A binder to this PhnB-like domain-containing protein from Bacilli faces a mixed surface. Aromatic rings and methionines lie close to acidic side chains, on a site built largely from strands and loops. The binder has to cover the nonpolar groups while leaving the charges and backbone amides among them either paired or open to water.

The target sequence is: MNIQFTPYVLLNGKANEAVDFYAKVFDAEIETREVLKDWPQEFDGKVPEGYENNVMHAHLNIGNSQLMLADLLPGQFQQPGTTVTILIDVKEVADAKRIFTALLTGGKETMALQETSFSPAMGQVNDKFGVEWQIITEHPDMRKE

The starting design, a helical minibinder of 76 residues, is: MSRRARRKARALQIQYAHFLNQLQALLAQGDPDLFGFARAFLRRLERMQRDPAIRNNPRLMRRYNALKAEYERLVQ

Modelled complex:
Amino acid sequence: MNIQFTPYVLLNGKANEAVDFYAKVFDAEIETREVLKDWPQEFDGKVPEGYENNVMHAHLNIGNSQLMLADLLPGQFQQPGTTVTILIDVKEVADAKRIFTALLTGGKETMALQETSFSPAMGQVNDKFGVEWQIITEHPDMRKE
Amino acid sequence: MSRRARRKARALQIQYAHFLNQLQALLAQGDPDLFGFARAFLRRLERMQRDPAIRNNPRLMRRYNALKAEYERLVQ
Repeated sequence: MNIQFTPYVLLNGKANEAVDFYAKVFDAEIETREVLKDWPQEFDGKVPEGYENNVMHAHLNIGNSQLMLADLLPGQFQQPGTTVTILIDVKEVADAKRIFTALLTGGKETMALQETSFSPAMGQVNDKFGVEWQIITEHPDMRKE
Repeated sequence: MSRRARRKARALQIQYAHFLNQLQALLAQGDPDLFGFARAFLRRLERMQRDPAIRNNPRLMRRYNALKAEYERLVQ
């Protein structure tokens, strides 16, 4: 079975900012970003005030992985939780440090980035959008021999 | 069909399915103040059907047709 997981992050009016943030953090390619202001004909020329920059759908390519984002529609509610953590597996400690530091901007460290017996750099952060990330690197001695 | 073309087609289908889900949620709320959003999603879905990756997918098209019929019933 060839399967791939793609996180689809739903935010409350902050998805356009989040797309820019994650594109920079992960050096991502923005495959698609549709904001409501791109839909004037769908609204007979008048997009609802205050929703112009709301993201209808966004798609980031991040190496061999993907991240998708959208904003909630009016009347929808979403509460950030702690049940799901997105694991970032990177090869190099330098990349782990850079990504961890960038994700921490405006966020909260839930486990300091540190060496463990399993990984030279492992840590966890709740970012400014409420998304929980864990970063791990493979120890050089554990790579294929 | 190239690997890049297949990837783009699949990404478009996922986007279309997401918009179908959003339209379905709007219609389920039944709030007349949201019918403008529902109509906008319906129109956007119709424009996306210009791409063969959508138009030639019978499961996506059946779902679109069902939601369109539901919308039309609600706005009578």

Two binder helices form the interface. The first lies across the target's strands, near Tyr8, Glu34, His57 and Met68, and reaches target Leu73. The second faces the target's loop from Trp39 to Pro48 and offers arginines to its acidic residues. All structures here, and all judgments of how a substitution affects binding, are computed rather than measured.

The first variant combines A40E, F41L and R44Q in the second helix, and its predicted binding is essentially unchanged. Binder Glu40 only grazes the loop where alanine met target Glu42 and Phe43, while binder Leu41 keeps target Trp39 and trades Leu73 for Met56. Binder Gln44 gives up the salt bridges to target Glu34 and Glu42. These effects may be small or may cancel, and the starting sequence remains the working design.

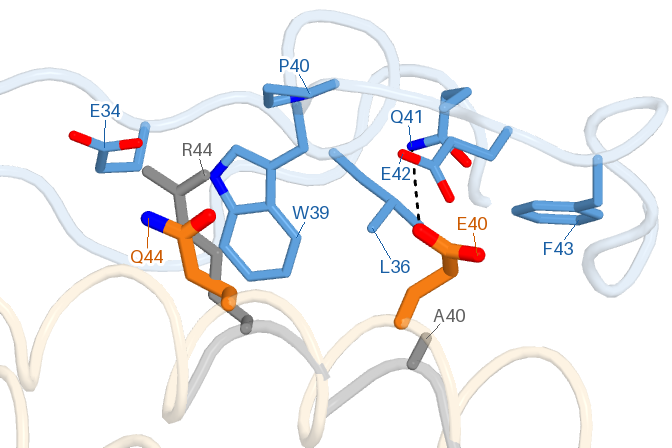
A40E and R44Q are shown near target Glu34, Trp39 and Glu42, with old side chains in gray, new ones in orange and target residues in blue. These views use one predicted model apiece and draw its polar contacts as dashes; the text goes by what most predictions agree on, which may be fewer bonds.

What L34K does to modelled binding is leave it about as it is. At this second-helix position, lysine rests against target Pro74 as leucine does, presumably through its methylene groups. Leucine is retained.

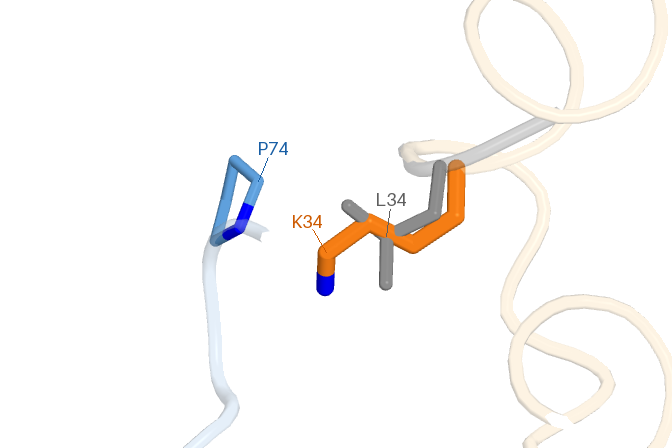
L34K is shown beside target Pro74.

Against the working design, R44Q alone likely ties on predicted binding. Glutamine stays against target Trp39 and replaces the salt bridges to Glu34 and Glu42 with a hydrogen bond to Glu34. A neutral donor seems to serve about as well as a charge here, and the substitution is not adopted.

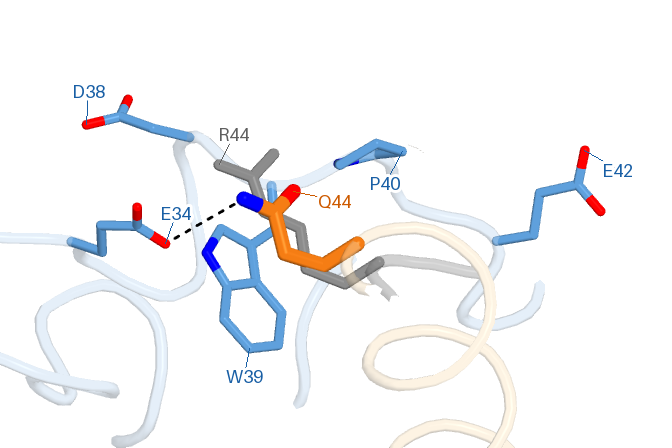
R44Q is shown with target Glu34, Trp39 and Glu42.

Taken on its own, A40L appears to favor binding in the model. Where alanine touched target Glu42 and Phe43, leucine sits among Trp39, Gly45, Lys46 and Val47. Binder Gly36 and Phe37 both gain main-chain hydrogen bonds with the backbone of target Lys46, and binder Gln29 bonds to the backbone of target Pro74. The larger aliphatic group probably settles the loop against the second helix, allowing the backbones to pair. A40L enters the working design.

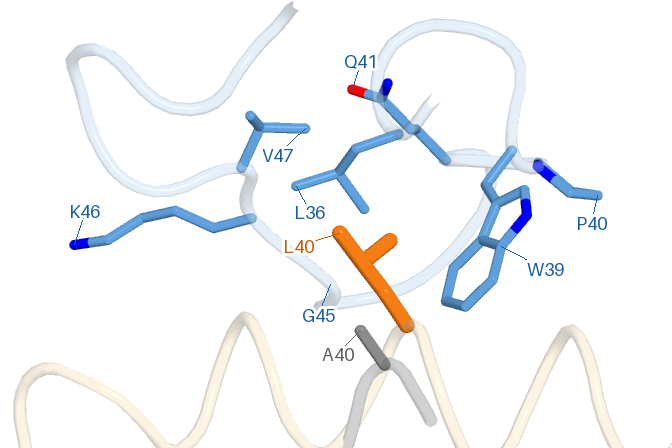
A40L is shown with target Trp39, Gly45, Lys46 and Val47.

In predicted binding, the G36F variant is severely impaired. The new ring reaches target Pro48, but binder positions 36 and 37 both lose their backbone bonds to target Lys46. Having no side chain, glycine probably lets the loop approach closely enough to form them. Binder Gly36 stays.

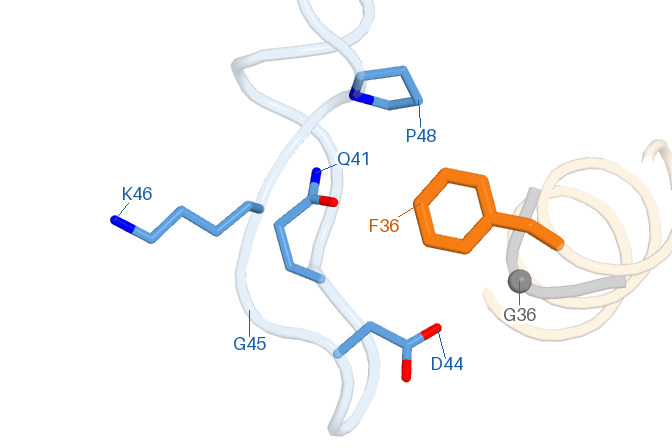
G36F is shown near target Gly45, Lys46 and Pro48.

The computed effect of A25H, in the first helix, is to weaken binding. Alanine only brushes target Leu73 and Gln76, whereas histidine lies against Gly75 and Gln76 and bonds to the backbone of Pro74. The added contacts do not explain the loss, although binder Leu40 does lose touch with target Lys46. The variant is set aside.

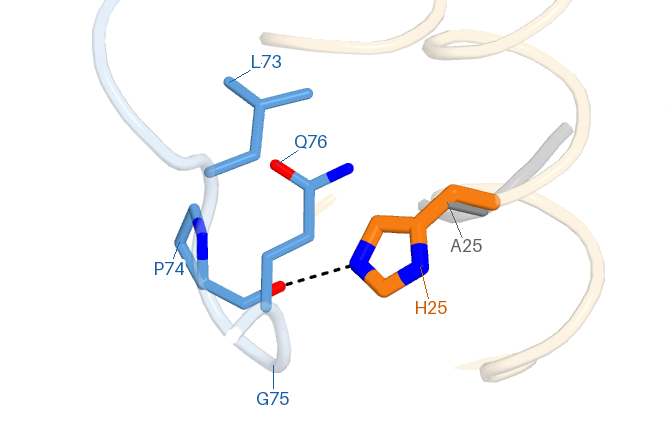
A25H is shown beside target Leu73, Pro74, Gly75 and Gln76.

Against the working design, F41I likely wins on predicted binding. Isoleucine keeps the ring's contacts with target Trp39 and Met56 and releases Leu73. Elsewhere, binder Gln22 gains a hydrogen bond to the backbone of target Met56, and binder Arg39 gains one to that of target Asp44. A more compact side chain may let both helices seat better. F41I is carried forward with A40L.

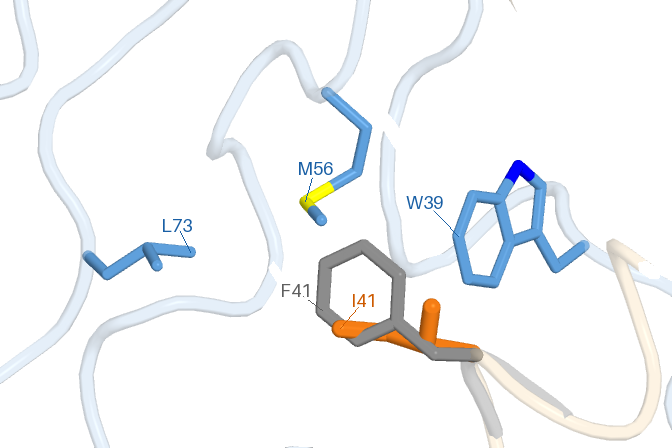
F41I is shown with target Trp39, Met56 and Leu73.

Taken together, K8R, L40A and R50A appear to disfavor binding in the model. Binder Arg8, in the first helix, scarcely reaches target Glu31, and binder position 50, in the second, has no steady partner either way. Binder Ala40 falls back to target Glu42 and Phe43, and the bond between binder Gly36 and target Lys46 disappears. The contacts point to position 40, though this variant cannot separate the three substitutions. None is kept.

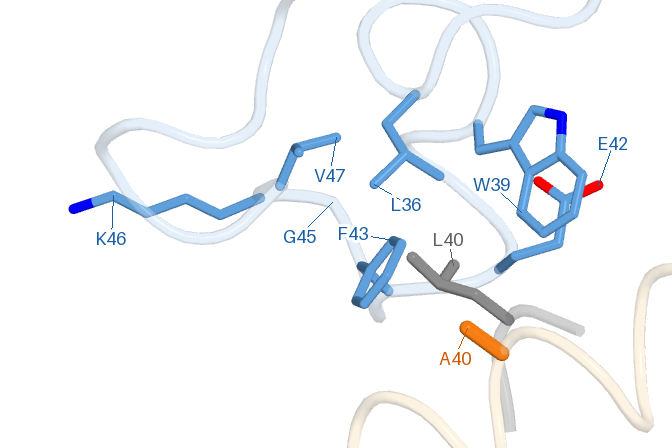
L40A is shown with target Trp39, Glu42, Phe43 and Lys46.

As for Q29A, its predicted binding is about unchanged. Alanine removes the hydrogen bond from this first-helix position to the backbone of target Pro74 and makes no steady contact itself. That bond may be worth little more than the bonds to water it replaces. The working design keeps glutamine.

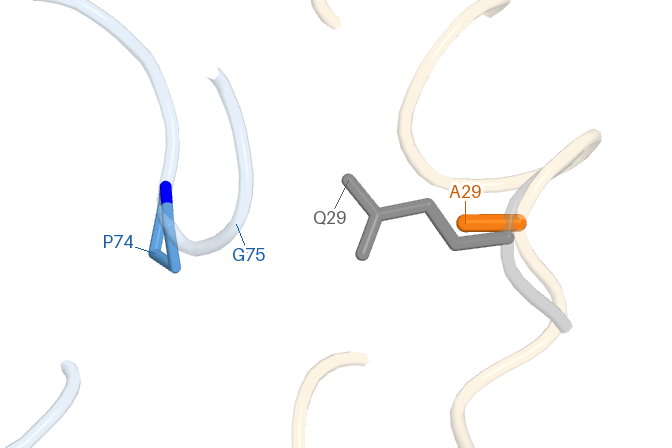
Q29A is shown beside target Pro74 and Gly75.

What F19M, A25I and I41L jointly do to predicted binding is weaken it. Binder Met19 retains target Trp39 but loses the ring's contacts with Met56 and His57. Binder Ile25 leans on target Leu73, and binder Leu41 has the same partners as isoleucine. Reduced coverage of the strands is a plausible cause, but no single substitution can be blamed. The working design stands.

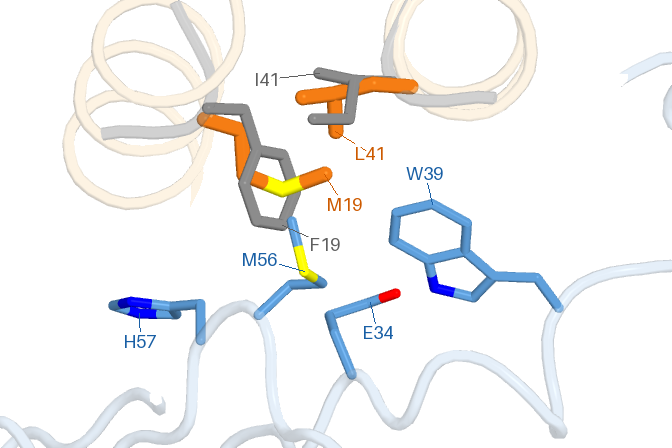
F19M and I41L are shown with target Trp39, Met56 and His57.

Against the working design, L40A alone likely loses on predicted binding. Alanine gives up target Trp39, Gly45, Lys46 and Val47, and binder Gln22, Gln29 and Gly36 lose their hydrogen bonds to the target backbone. The reversion is thus costly without K8R or R50A, which supports the idea that leucine organizes contacts beyond its own. Leucine stays.

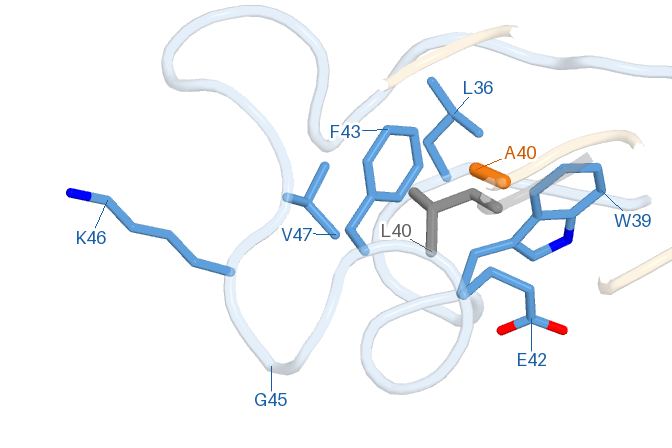
L40A is shown among target Trp39, Phe43, Gly45, Lys46 and Val47.

Taken on its own, Q15Y appears to disfavor modelled binding strongly. In the first helix, tyrosine keeps target His57 and adds Thr32 but forfeits the hydrogen bond to Glu34. Binder Gln22 also loses its bond to target Met56. Since the first variant lost the same Glu34 bond without evident cost, the ring's bulk against the strands may be the greater problem. The substitution is dropped.

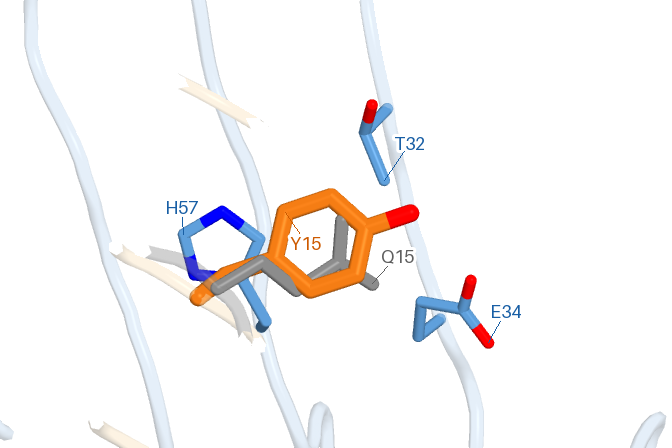
Q15Y is shown with target Thr32, Glu34 and His57.

In predicted binding, the variant carrying Q15N, F19Y and D33E is improved. The shorter binder Asn15 keeps target His57 but no longer bonds to Glu34. Binder Tyr19 takes over that carboxylate while preserving the ring's contacts with target Trp39, Met56 and His57. Binder Lys8 gains a salt bridge to target Glu31, which binder Ala11 now also touches, and binder position 33 still has no steady partner. Tyrosine plausibly suits a spot where a nonpolar patch borders an acid, but its contribution is not isolated. All three substitutions join the working design.

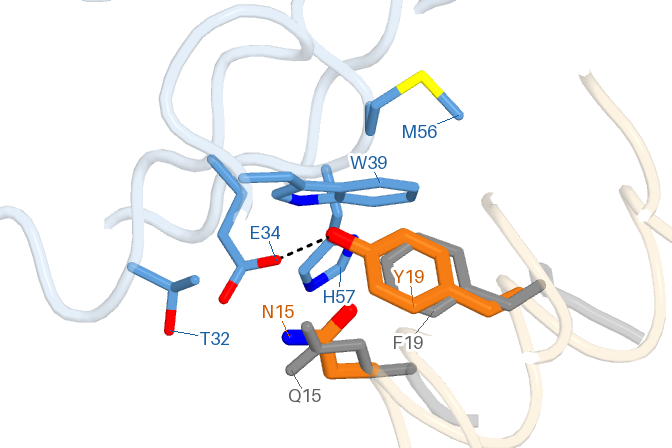
F19Y and Q15N are shown with target Glu34, Trp39, Met56 and His57.

The expected effect of R43W is to weaken binding greatly. In the second helix, arginine touches target Phe43 and pairs with Asp44, whereas tryptophan spreads over Trp39, Pro40 and Phe43 and loses the charge pair. The backbone bonds from binder Gly36 and Phe37 to target Lys46 also vanish, suggesting that the indole gains its contacts by disturbing the loop. Arginine is retained.

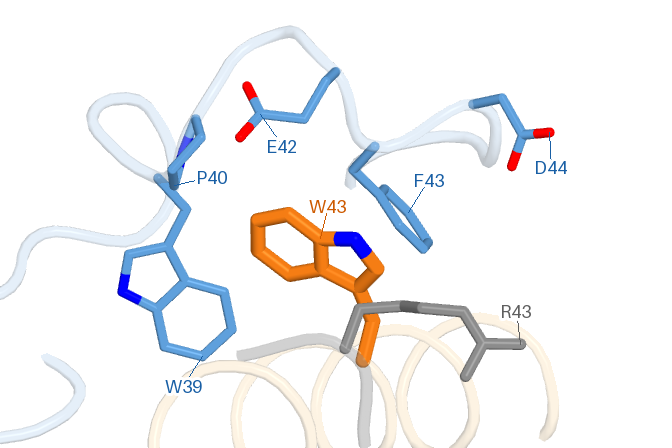
R43W is shown with target Trp39, Pro40, Phe43 and Asp44.

Against the working design, L26Y likely loses on predicted binding by a wide margin. Locally nothing explains this, since tyrosine keeps the first helix in contact with target Leu73 and adds a bond to the backbone of Pro74. However, binder Gln29, Phe37 and Arg39 lose their bonds to the target backbone, so making room for the ring may unsettle the wider interface. Leucine remains.

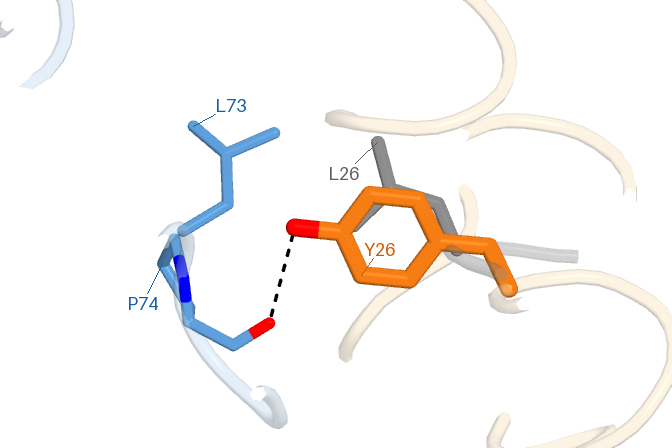
L26Y is shown beside target Leu73 and Pro74.

Taken on its own, L40Y appears to disfavor binding sharply in the model. Tyrosine keeps target Phe43 but leaves leucine's other partners for Leu36, Glu42 and Met56. The binder shifts on the target, and its Tyr19 no longer rests against target Glu34 and Trp39. Alanine seems too small for this position and tyrosine too large or rigid, and the variant is not adopted.

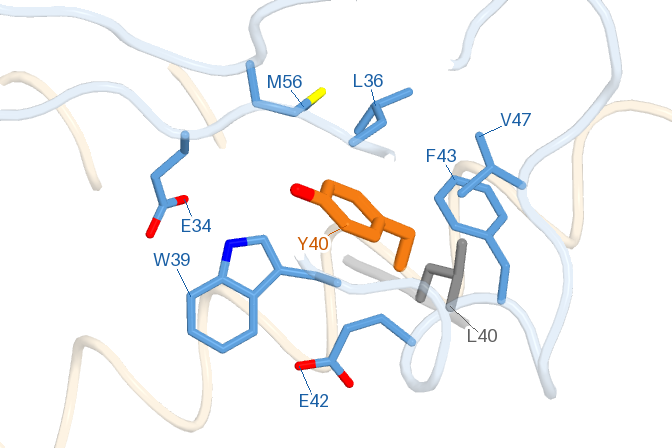
L40Y is shown with target Leu36, Trp39, Glu42, Phe43 and Met56.

The best design overall carries Q15N, F19Y, D33E, A40L and F41I. It is predicted to bind far better than the starting design, and its interface is modelled with confidence.

Its sequence is: MSRRARRKARALQINYAHYLNQLQALLAQGDPELFGFARLILRRLERMQRDPAIRNNPRLMRRYNALKAEYERLVQ

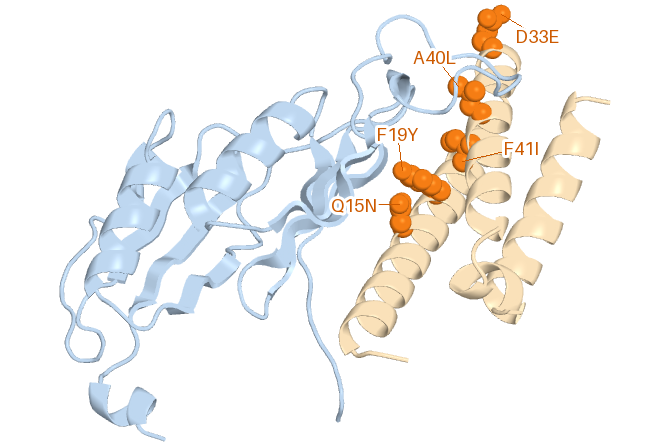
The whole final complex is shown with the target in pale blue, the binder in pale orange and the side chains that differ from the start as orange spheres.

For this target, the predictions favor medium-sized aliphatic side chains at the center of the second helix. Binder Leu40 fits the target loop between Trp39 and Val47, and binder Ile41 meets target Trp39 and Met56. Glycine is favored at binder position 36, where it joins Phe37 in pairing with the backbone of target Lys46. Binder Arg39, Arg43 and Arg47 complement the acidic target residues Asp44 and Glu42, though only Arg43 was varied among them.

On the first helix, the favored combination is a small amide at binder position 15 and a tyrosine at 19 that both covers the nonpolar patch and bonds to target Glu34. Alanine at binder position 25 and leucine at 26 suit the region around target Leu73. Binder Ile14, His18 and Gln22 also engage the strands, but their requirements are untested. The charge at binder position 44, the hydrogen bond at 29 and the leucine at 34 appear dispensable where tested.

The predictions disfavor shrinking binder position 40 to alanine, placing histidine at 25 and, most strongly, introducing the large aromatic residues tried at 15, 26, 36, 40 and 43. Each of those rings finds a new contact while others are lost, so a side chain is best judged by how the whole interface fits around it.